Designing a minibinder against an endonuclease/exonuclease/phosphatase family protein

Target, from the Terrabacteria group: MHRIISDLSAFIGRTDPGTHRILAAGDLNMEFSRANEKSPWLRRERTIIDRMAALGLEMLGPQYPNGRKADTTPERLPPDTRNVPTYRYLKEPLETITWQLDWAFASRGFHQDIIVRALNQVEEWGSSDHCRLLIEIGGG

Starting binder: MKKYRIEVSDDSVIVEDSDGNKKTFTSDDVQVRIVDADPKDPYKVWIFLIDKDGNITPYLIESR

Computed backbone of the complex, before any changes:
Amino acid sequence: MHRIISDLSAFIGRTDPGTHRILAAGDLNMEFSRANEKSPWLRRERTIIDRMAALGLEMLGPQYPNGRKADTTPERLPPDTRNVPTYRYLKEPLETITWQLDWAFASRGFHQDIIVRALNQVEEWGSSDHCRLLIEIGGG
Amino acid sequence: MKKYRIEVSDDSVIVEDSDGNKKTFTSDDVQVRIVDADPKDPYKVWIFLIDKDGNITPYLIESR
């Protein structure tokens, strides 16, 4: 994650957040919105979102209803989480998956024209252990 | 700005515009060195593909 933030920071430079049109998306290998208040990872998650926001990049999700929620919300997440699973470990059944590791961020202002959906339904999931993200720009 | 439908997968980005034109971007399609880019240009839209190793790959999908 530090490399991603460093590289985006170098690309953006001193550009005013309201003037760039950037969409950053893919496999961050991290889950956001964890409920464990005593976990050092909760602080790390908030720091990452804050650092991206400091670059003018707002976190878009995907979030429910723009994807299927886990059949059972895992205890590590808040009960009202809007996370949608994007990662399937090995050949586990799609009905049992709970991890969201794929995310999108977009430039403040520009993000308002963007909808991010996880293609995580059974019929949508391809051969990868990650589902694809569908991103629509222009109100889609 | 046109409307776009974009599919992000492990190693590629597929971009479809409202006219039905599709383009697939992979690591071999990167045309712009980061040092030459101008992120302030309001006619440019950048997609950065993030991979599991923490690499980002920039793709330019609009330039006018």

All structures and outcomes here are computed predictions, and none comes from an experiment.

1. What do p.Lys3Gln and p.Ser9Trp do to the starting binder? Its Lys3 rests against the target's Gly138, and its Ser9 against the target's Arg132. Result: Predicted affinity is essentially unchanged, and the starting design remains the current lead. Both replacements keep the same partners, suggesting that these loop positions have room for other side chains.

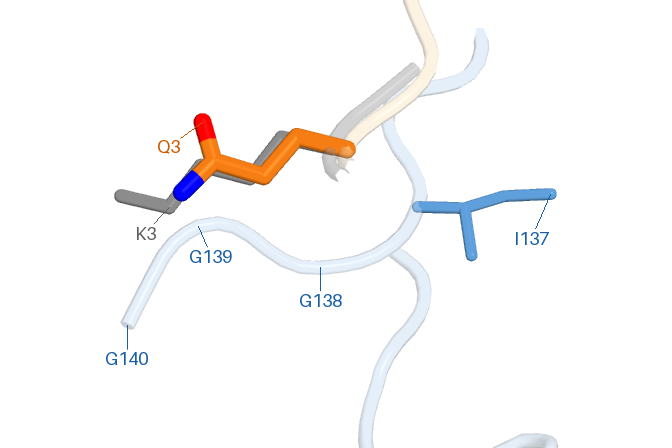
Close-up of p.Lys3Gln near target Ile137 and Gly138, with the old side chain gray, the new one orange and target residues blue. Dashes in these pictures mark polar contacts in a single prediction; some don't hold up in repeat predictions, and the text doesn't count them.

2. How does a candidate with p.Arg5Lys and p.Phe48Lys fare? Binder Arg5 touches target Leu134. Binder Phe48 sits among target Leu8, Phe11, Ile22 and Ala24, its backbone hydrogen-bonded to Leu23 and Ala25. Result: Predicted affinity decreases, so neither is kept. The binder shifts, Lys48 retains only target Phe11, and Lys5 merely grazes the surface. A charged side chain probably suits this hydrophobic patch poorly.

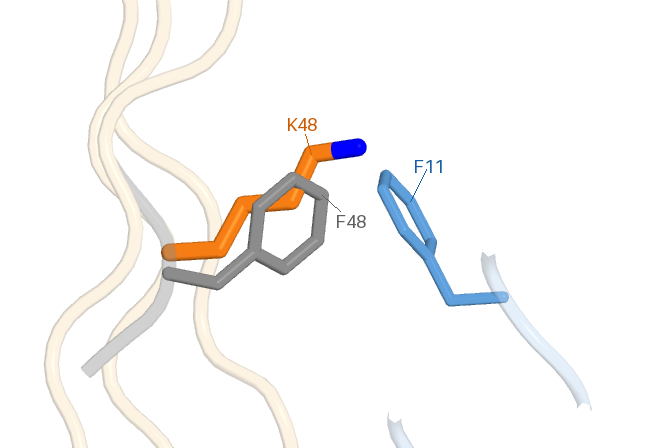
The p.Phe48Lys site beside target Phe11, with the old binder overlaid on the new pose.

3. What follows from p.Ile47Val, p.Phe48Ser and p.Asp51Trp? In the binder's fifth strand, Ile47 touches target Leu23, Phe48 fills the hydrophobic patch, and Asp51 skims target Asp27. Result: The combination is predicted to be harmful and is dropped. Val47 and Trp51 find no lasting partner, and Ser48 hardly reaches target Phe11. The binder moves, bringing its fourth strand against the target, perhaps because the smaller side chains no longer anchor the fifth.

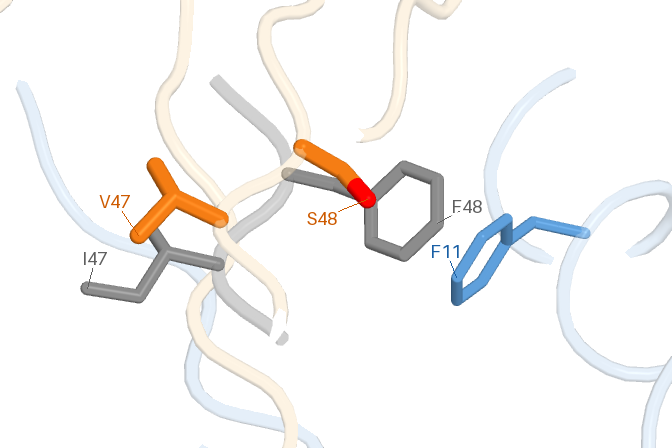
The p.Phe48Ser and p.Ile47Val sites with target Phe11, the old binder superimposed on the new pose.

4. What happens with p.Met1Tyr and p.Tyr4Gln? Binder Met1 lies against target Phe110 and Ile137, while binder Tyr4 pairs with Ile137 backbone to backbone. Result: Predicted affinity decreases sharply, and the current lead stands. Tyr1 keeps target Phe110 and hydrogen-bonds to Arg21, but leaves Ile137. Gln4 preserves the backbone bond, while binder Ile6 loses its packing against target Ile135. Looser hydrophobic packing may contribute, though these contacts hardly explain so large a drop.

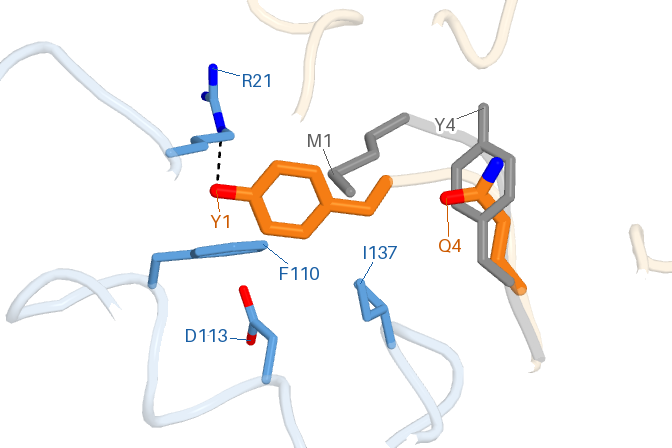
Mutations p.Met1Tyr and p.Tyr4Gln near target Arg21, Phe110 and Ile137.

5. What about two loop mutations, p.Pro42Tyr and p.Lys52Ser? Binder Pro42 hydrogen-bonds through its backbone to target Arg21, and binder Lys52 brushes target Asp27. Result: The pair is predicted to be harmless, without displacing the current lead. Tyr42 keeps the bond and adds contact with target Gly18 and Thr19, while Ser52 stays marginal. Extra contact at the rim seems to count for little here.

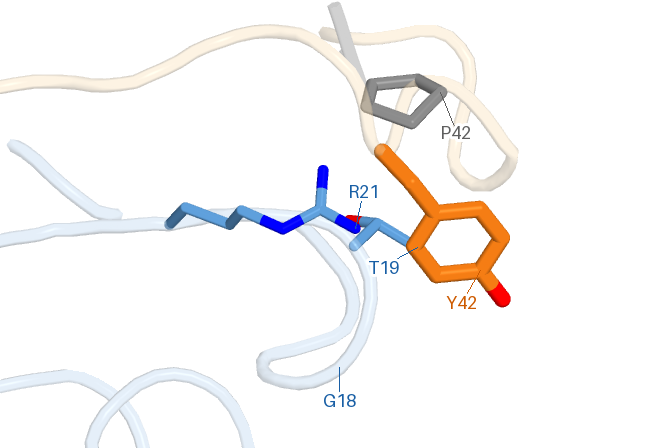
Mutation p.Pro42Tyr beside target Gly18, Thr19 and Arg21.

6. Where do p.Lys52Arg and p.Asn55Gln take the design? Binder Lys52 only just reaches target Asp27, and binder Asn55 hydrogen-bonds to target Arg3. Result: Predicted affinity holds level, and neither is adopted. Arg52 forms a salt bridge with target Asp27 and a hydrogen bond to His130, while Gln55 touches Arg3 without bonding. Gain and loss may cancel, or water may compete effectively for these polar groups.

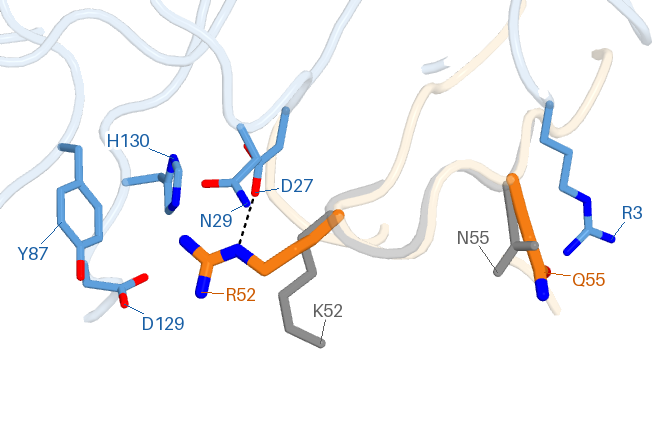
Mutations p.Lys52Arg and p.Asn55Gln near target Arg3, Asp27 and His130.

7. How does the binder respond to p.Ile6Phe and p.Asp10Asn? Its Ile6 pairs with the backbone of target Ile135 and nestles against Ile135 and Ile137. Its Asp10 hydrogen-bonds to target Ser128, close to the like-charged Asp129. Result: This candidate is predicted to be very harmful and is set aside. Phe6 keeps the same partners, Asn10 loses the hydrogen bond, and binder Val8 leaves target Ala25. The ring may crowd the strand, or the lost bond may outweigh any relief from repulsion.

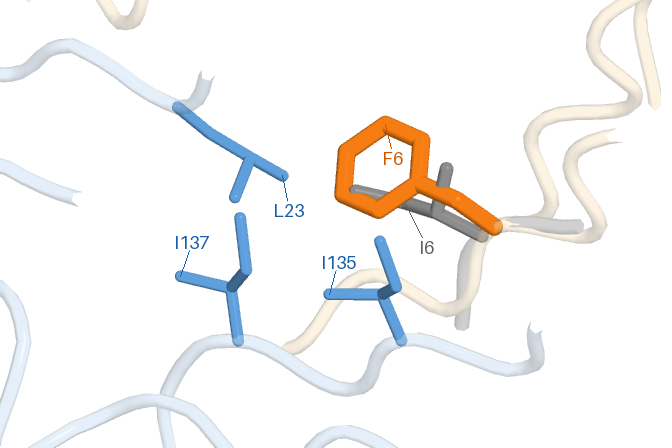
Mutation p.Ile6Phe among target Leu23, Ile135 and Ile137.

8. What is the effect of p.Val8Met and p.Leu49Met? Binder Val8 touches target Ala25 and pairs with the backbone of Leu133, while binder Leu49 grazes Ala25. Result: There is no appreciable change in predicted affinity, so the starting design continues. Each methionine reproduces the old contacts, probably because it is hydrophobic and flexible enough to fit.

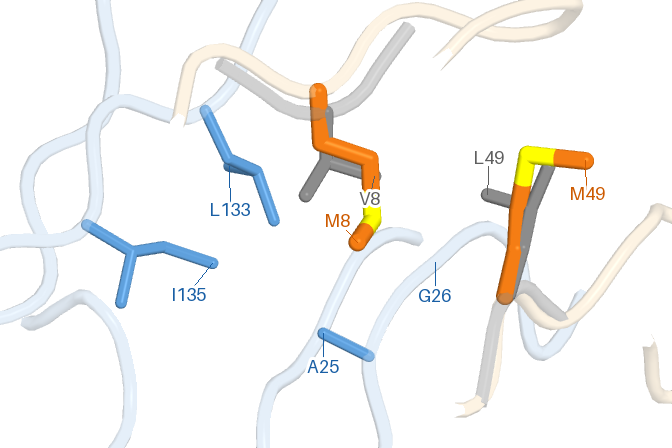
Mutations p.Val8Met and p.Leu49Met near target Ala25 and Leu133.

9. What comes of p.Ser12Glu and p.Pro39Ile? Binder Ser12 has no stable target partner, and binder Pro39 leans from a loop onto target Phe11 and Ile12. Result: Predicted affinity increases, making this the current lead. Glu12 stays off the interface, Ile39 meets target His20, and binder Ala37 and Trp46 let go of target Phe11. Removing proline may let the loop settle differently, but the contacts do not clearly explain the gain or assign it to either mutation.

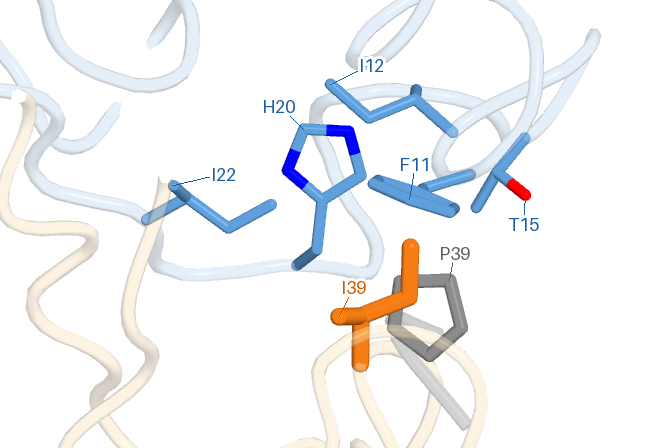
Mutation p.Pro39Ile near target Phe11, Ile12 and His20.

10. How do p.Phe48Glu and p.Ile50Arg affect this lead? Binder Phe48 contacts target Leu8, Ile22 and Ala24, and binder Ile50 contacts target Ile4, Ala24, Ala25 and Leu28. Both also make backbone bonds to the target. Result: A decrease in predicted affinity leaves the current lead in place. The binder repositions, Glu48 disengages, and Arg50 forms a salt bridge with target Asp7. That ion pair apparently cannot replace the lost hydrophobic packing and strand pairing.

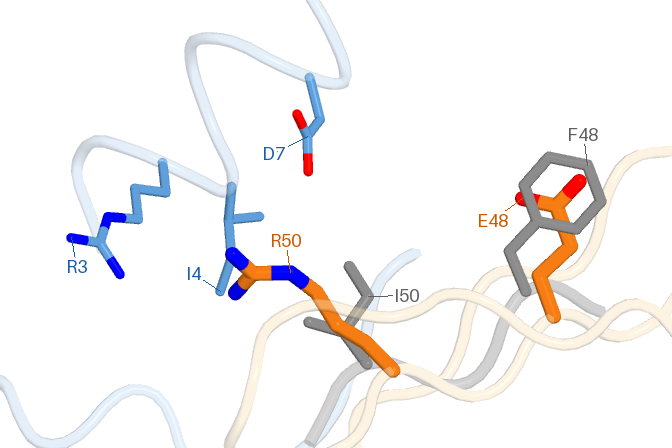
Mutations p.Ile50Arg and p.Phe48Glu near target Arg3, Ile4 and Asp7, with the old binder overlaid on the new pose.

11. What do p.Asp10Gln, p.Ile34Leu and p.Asp51Glu bring? Binder Asp10 bonds to target Ser128, Ile34 touches target Phe11, and Asp51 brushes target Asp27. Result: The set is predicted to be harmless but no advance, and is not retained. Gln10 hydrogen-bonds to target Asp27 and His130, while Leu34 and Glu51 behave like their predecessors. Position 10 therefore seems able to do without its charge, perhaps provided it finds another hydrogen-bond partner.

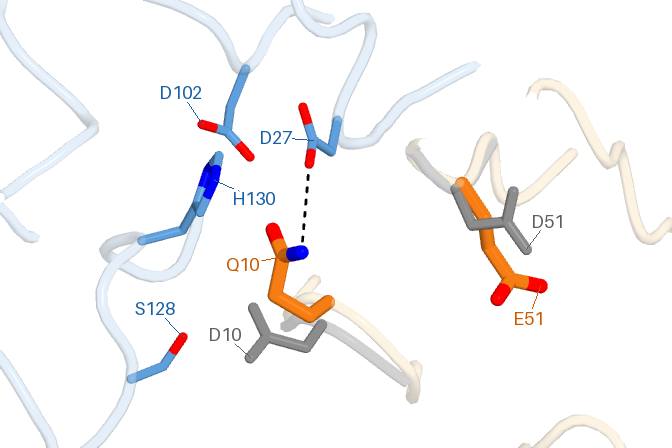
Mutations p.Asp10Gln and p.Asp51Glu near target Asp27, Ser128 and His130.

12. What if the binder takes p.Ser9Tyr, p.Lys40His and p.Phe48Tyr? Its Ser9 skims target Arg132, its Lys40 touches target Thr15, and its Phe48 occupies the hydrophobic patch. Result: Predicted affinity decreases steeply, and all are discarded. Tyr9 bonds to the backbone of target Ser128, but His40 disengages. Tyr48 touches only target Phe11, without the old backbone bonds, and binder Ile50 loses target Ala24 and Ala25. Even an added hydroxyl may be unwelcome in the patch, although the other mutations could contribute.

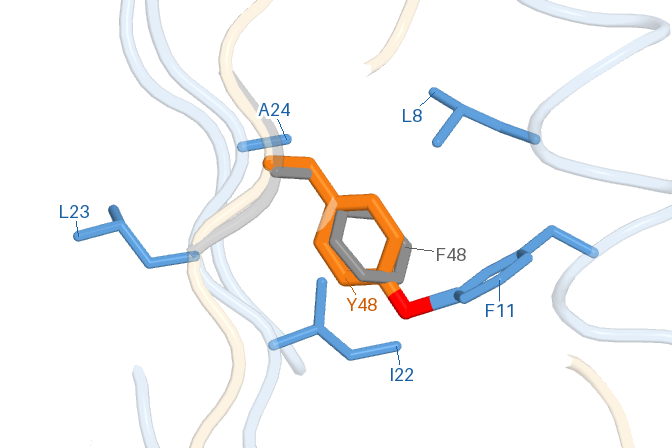
Mutation p.Phe48Tyr with target Leu8, Phe11, Ile22 and Ala24.

13. How does p.Val35Leu perform alongside p.Phe48Lys? Binder Val35, in the fourth strand, has no persistent target contact, whereas binder Phe48 both packs and pairs with the target. Result: These mutations are predicted to be harmful, so the current lead is unchanged. The binder slides, Lys48 keeps only target Phe11, and Leu35 pairs with target Leu23 and touches Ile137. Fourth-strand pairing appears insufficient here to offset the loss of Phe48.

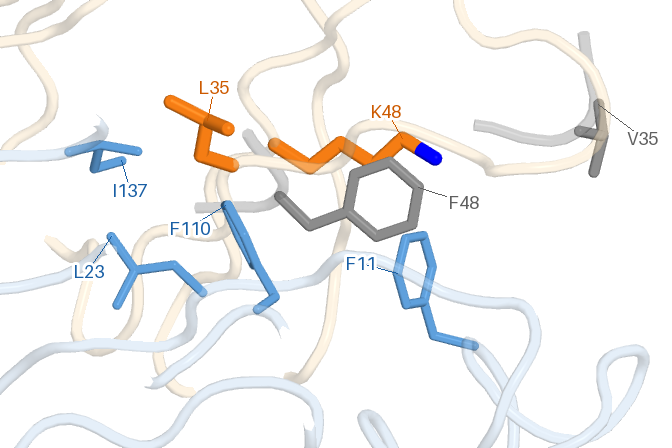
Mutations p.Phe48Lys and p.Val35Leu near target Phe11, Leu23 and Ile137, the old binder superimposed on the new pose.

14. What results from p.Val8Pro, p.Ser9Pro and p.Leu49Asp? Binder Val8 pairs with the backbone of target Leu133, while binder Ser9 and Leu49 lightly touch target Arg132 and Ala25, respectively. Result: The predicted decrease in affinity is large, and nothing carries forward. Pro8 touches target Leu133 and Ile135 but loses the backbone bond, Pro9 remains marginal, and Asp49 bonds to target His20 in a shifted pose. Proline lacks a backbone NH, which probably disrupts the strand pairing.

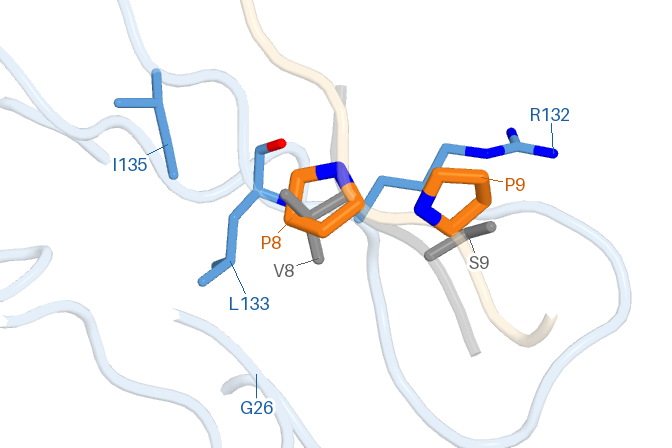
Mutations p.Val8Pro and p.Ser9Pro near target Arg132, Leu133 and Ile135.

15. What do p.Arg33Ala, p.Asp36Tyr and p.Ala37Ser change? All lie in the binder's fourth strand, and none of the old residues holds a lasting target contact in the current lead. Result: The trio is predicted to be helpful and becomes the current lead. The binder moves so that Ala33, Ser37 and Gln31 pair with the backbones of target Ala25, Arg21 and Asp27, respectively. Tyr36 settles against target Phe11, Thr15 and Ile22. The fourth strand takes over the fifth's role, plausibly aided by an aromatic ring replacing a charge, though no mutation is tested alone.

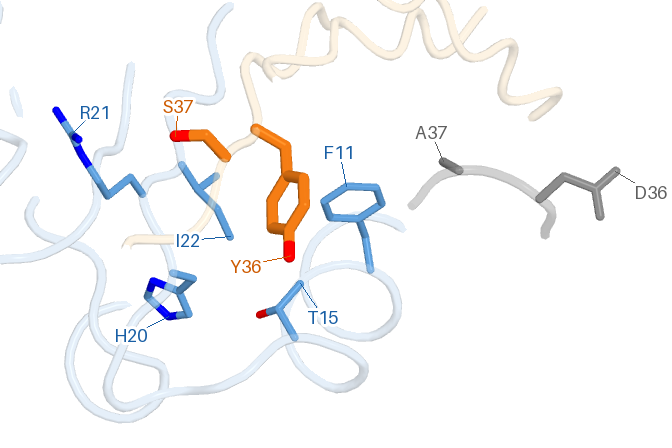
Mutations p.Asp36Tyr and p.Ala37Ser near target Phe11, Thr15, Arg21 and Ile22, with the old binder overlaid on the new pose.

16. How does this lead take p.Tyr4Ile, p.Arg5Ala and p.Glu7Asp? In its first strand, Tyr4 pairs with target Ile137, Arg5 touches target Leu134, and Glu7 forms a salt bridge with target Arg132. Result: Predicted affinity decreases greatly, and the current lead is retained. Asp7 preserves the salt bridge, but Ile4 loses the backbone bond and Ala5 disengages. Binder Val35 also leaves target Ile137. A loosened first strand is a likely cause.

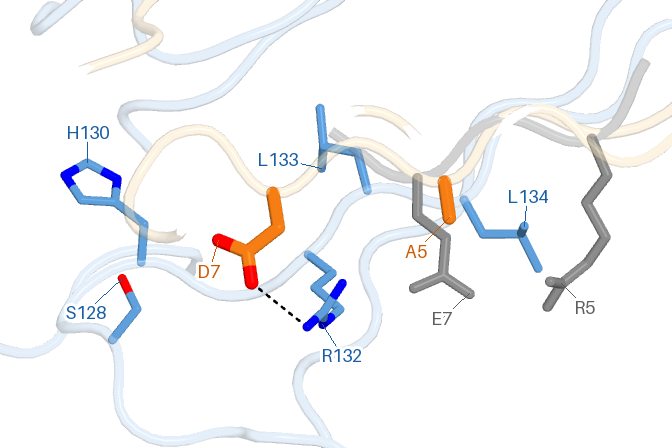
Mutations p.Glu7Asp and p.Arg5Ala near target Arg132 and Leu134, the old binder superimposed on the new pose.

The best design overall is candidate 15, carrying p.Ser12Glu, p.Arg33Ala, p.Asp36Tyr, p.Ala37Ser and p.Pro39Ile. Its predicted affinity is far above that of the starting binder, and its interface is modelled with confidence.

Final binder: MKKYRIEVSDDEVIVEDSDGNKKTFTSDDVQVAIVYSDIKDPYKVWIFLIDKDGNITPYLIESR

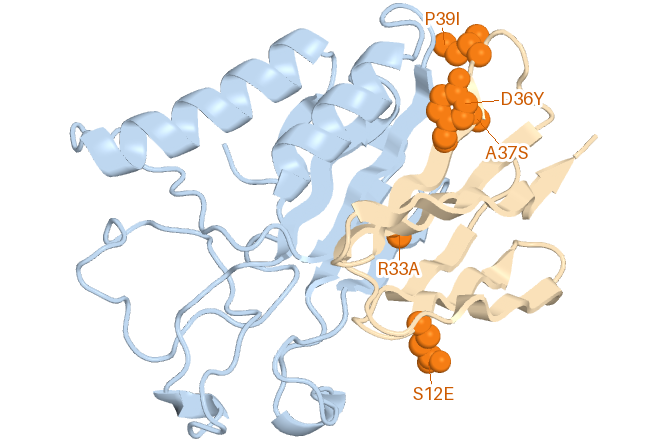
The whole final complex, with the target pale blue, the binder pale orange and side chains that differ from the start as orange spheres.

What does this target want from a binder? The predictions favor backbone pairing along two target strands. Binder Tyr4, Ile6 and Val8 pair with target Ile137, Ile135 and Leu133, supported by a long side chain at position 5 against target Leu134 and an acid at position 7 facing target Arg132. Binder Gln31, Ala33, Val35, Ser37 and Ile39 pair along the target from Asp27 back to Thr19.

The predictions also favor hydrophobic side chains at binder positions 32, 34, 48 and 50, and an aromatic ring at 36, covering the patch around target Ile4, Leu8, Phe11, Ile22 and Ala24. At the rim, binder Lys40 and Lys52 meet target Asp16 and Asp27, and a polar residue at position 10 supplies a hydrogen bond.

They disfavor proline in the first strand, trading hydrophobic packing for a salt bridge, and polar or charged replacements for binder Phe48. Every candidate that altered binder Tyr4 or Phe48 has lower predicted affinity, although each carried other mutations, and Phe48 was tested only before the fourth strand took over in the lead.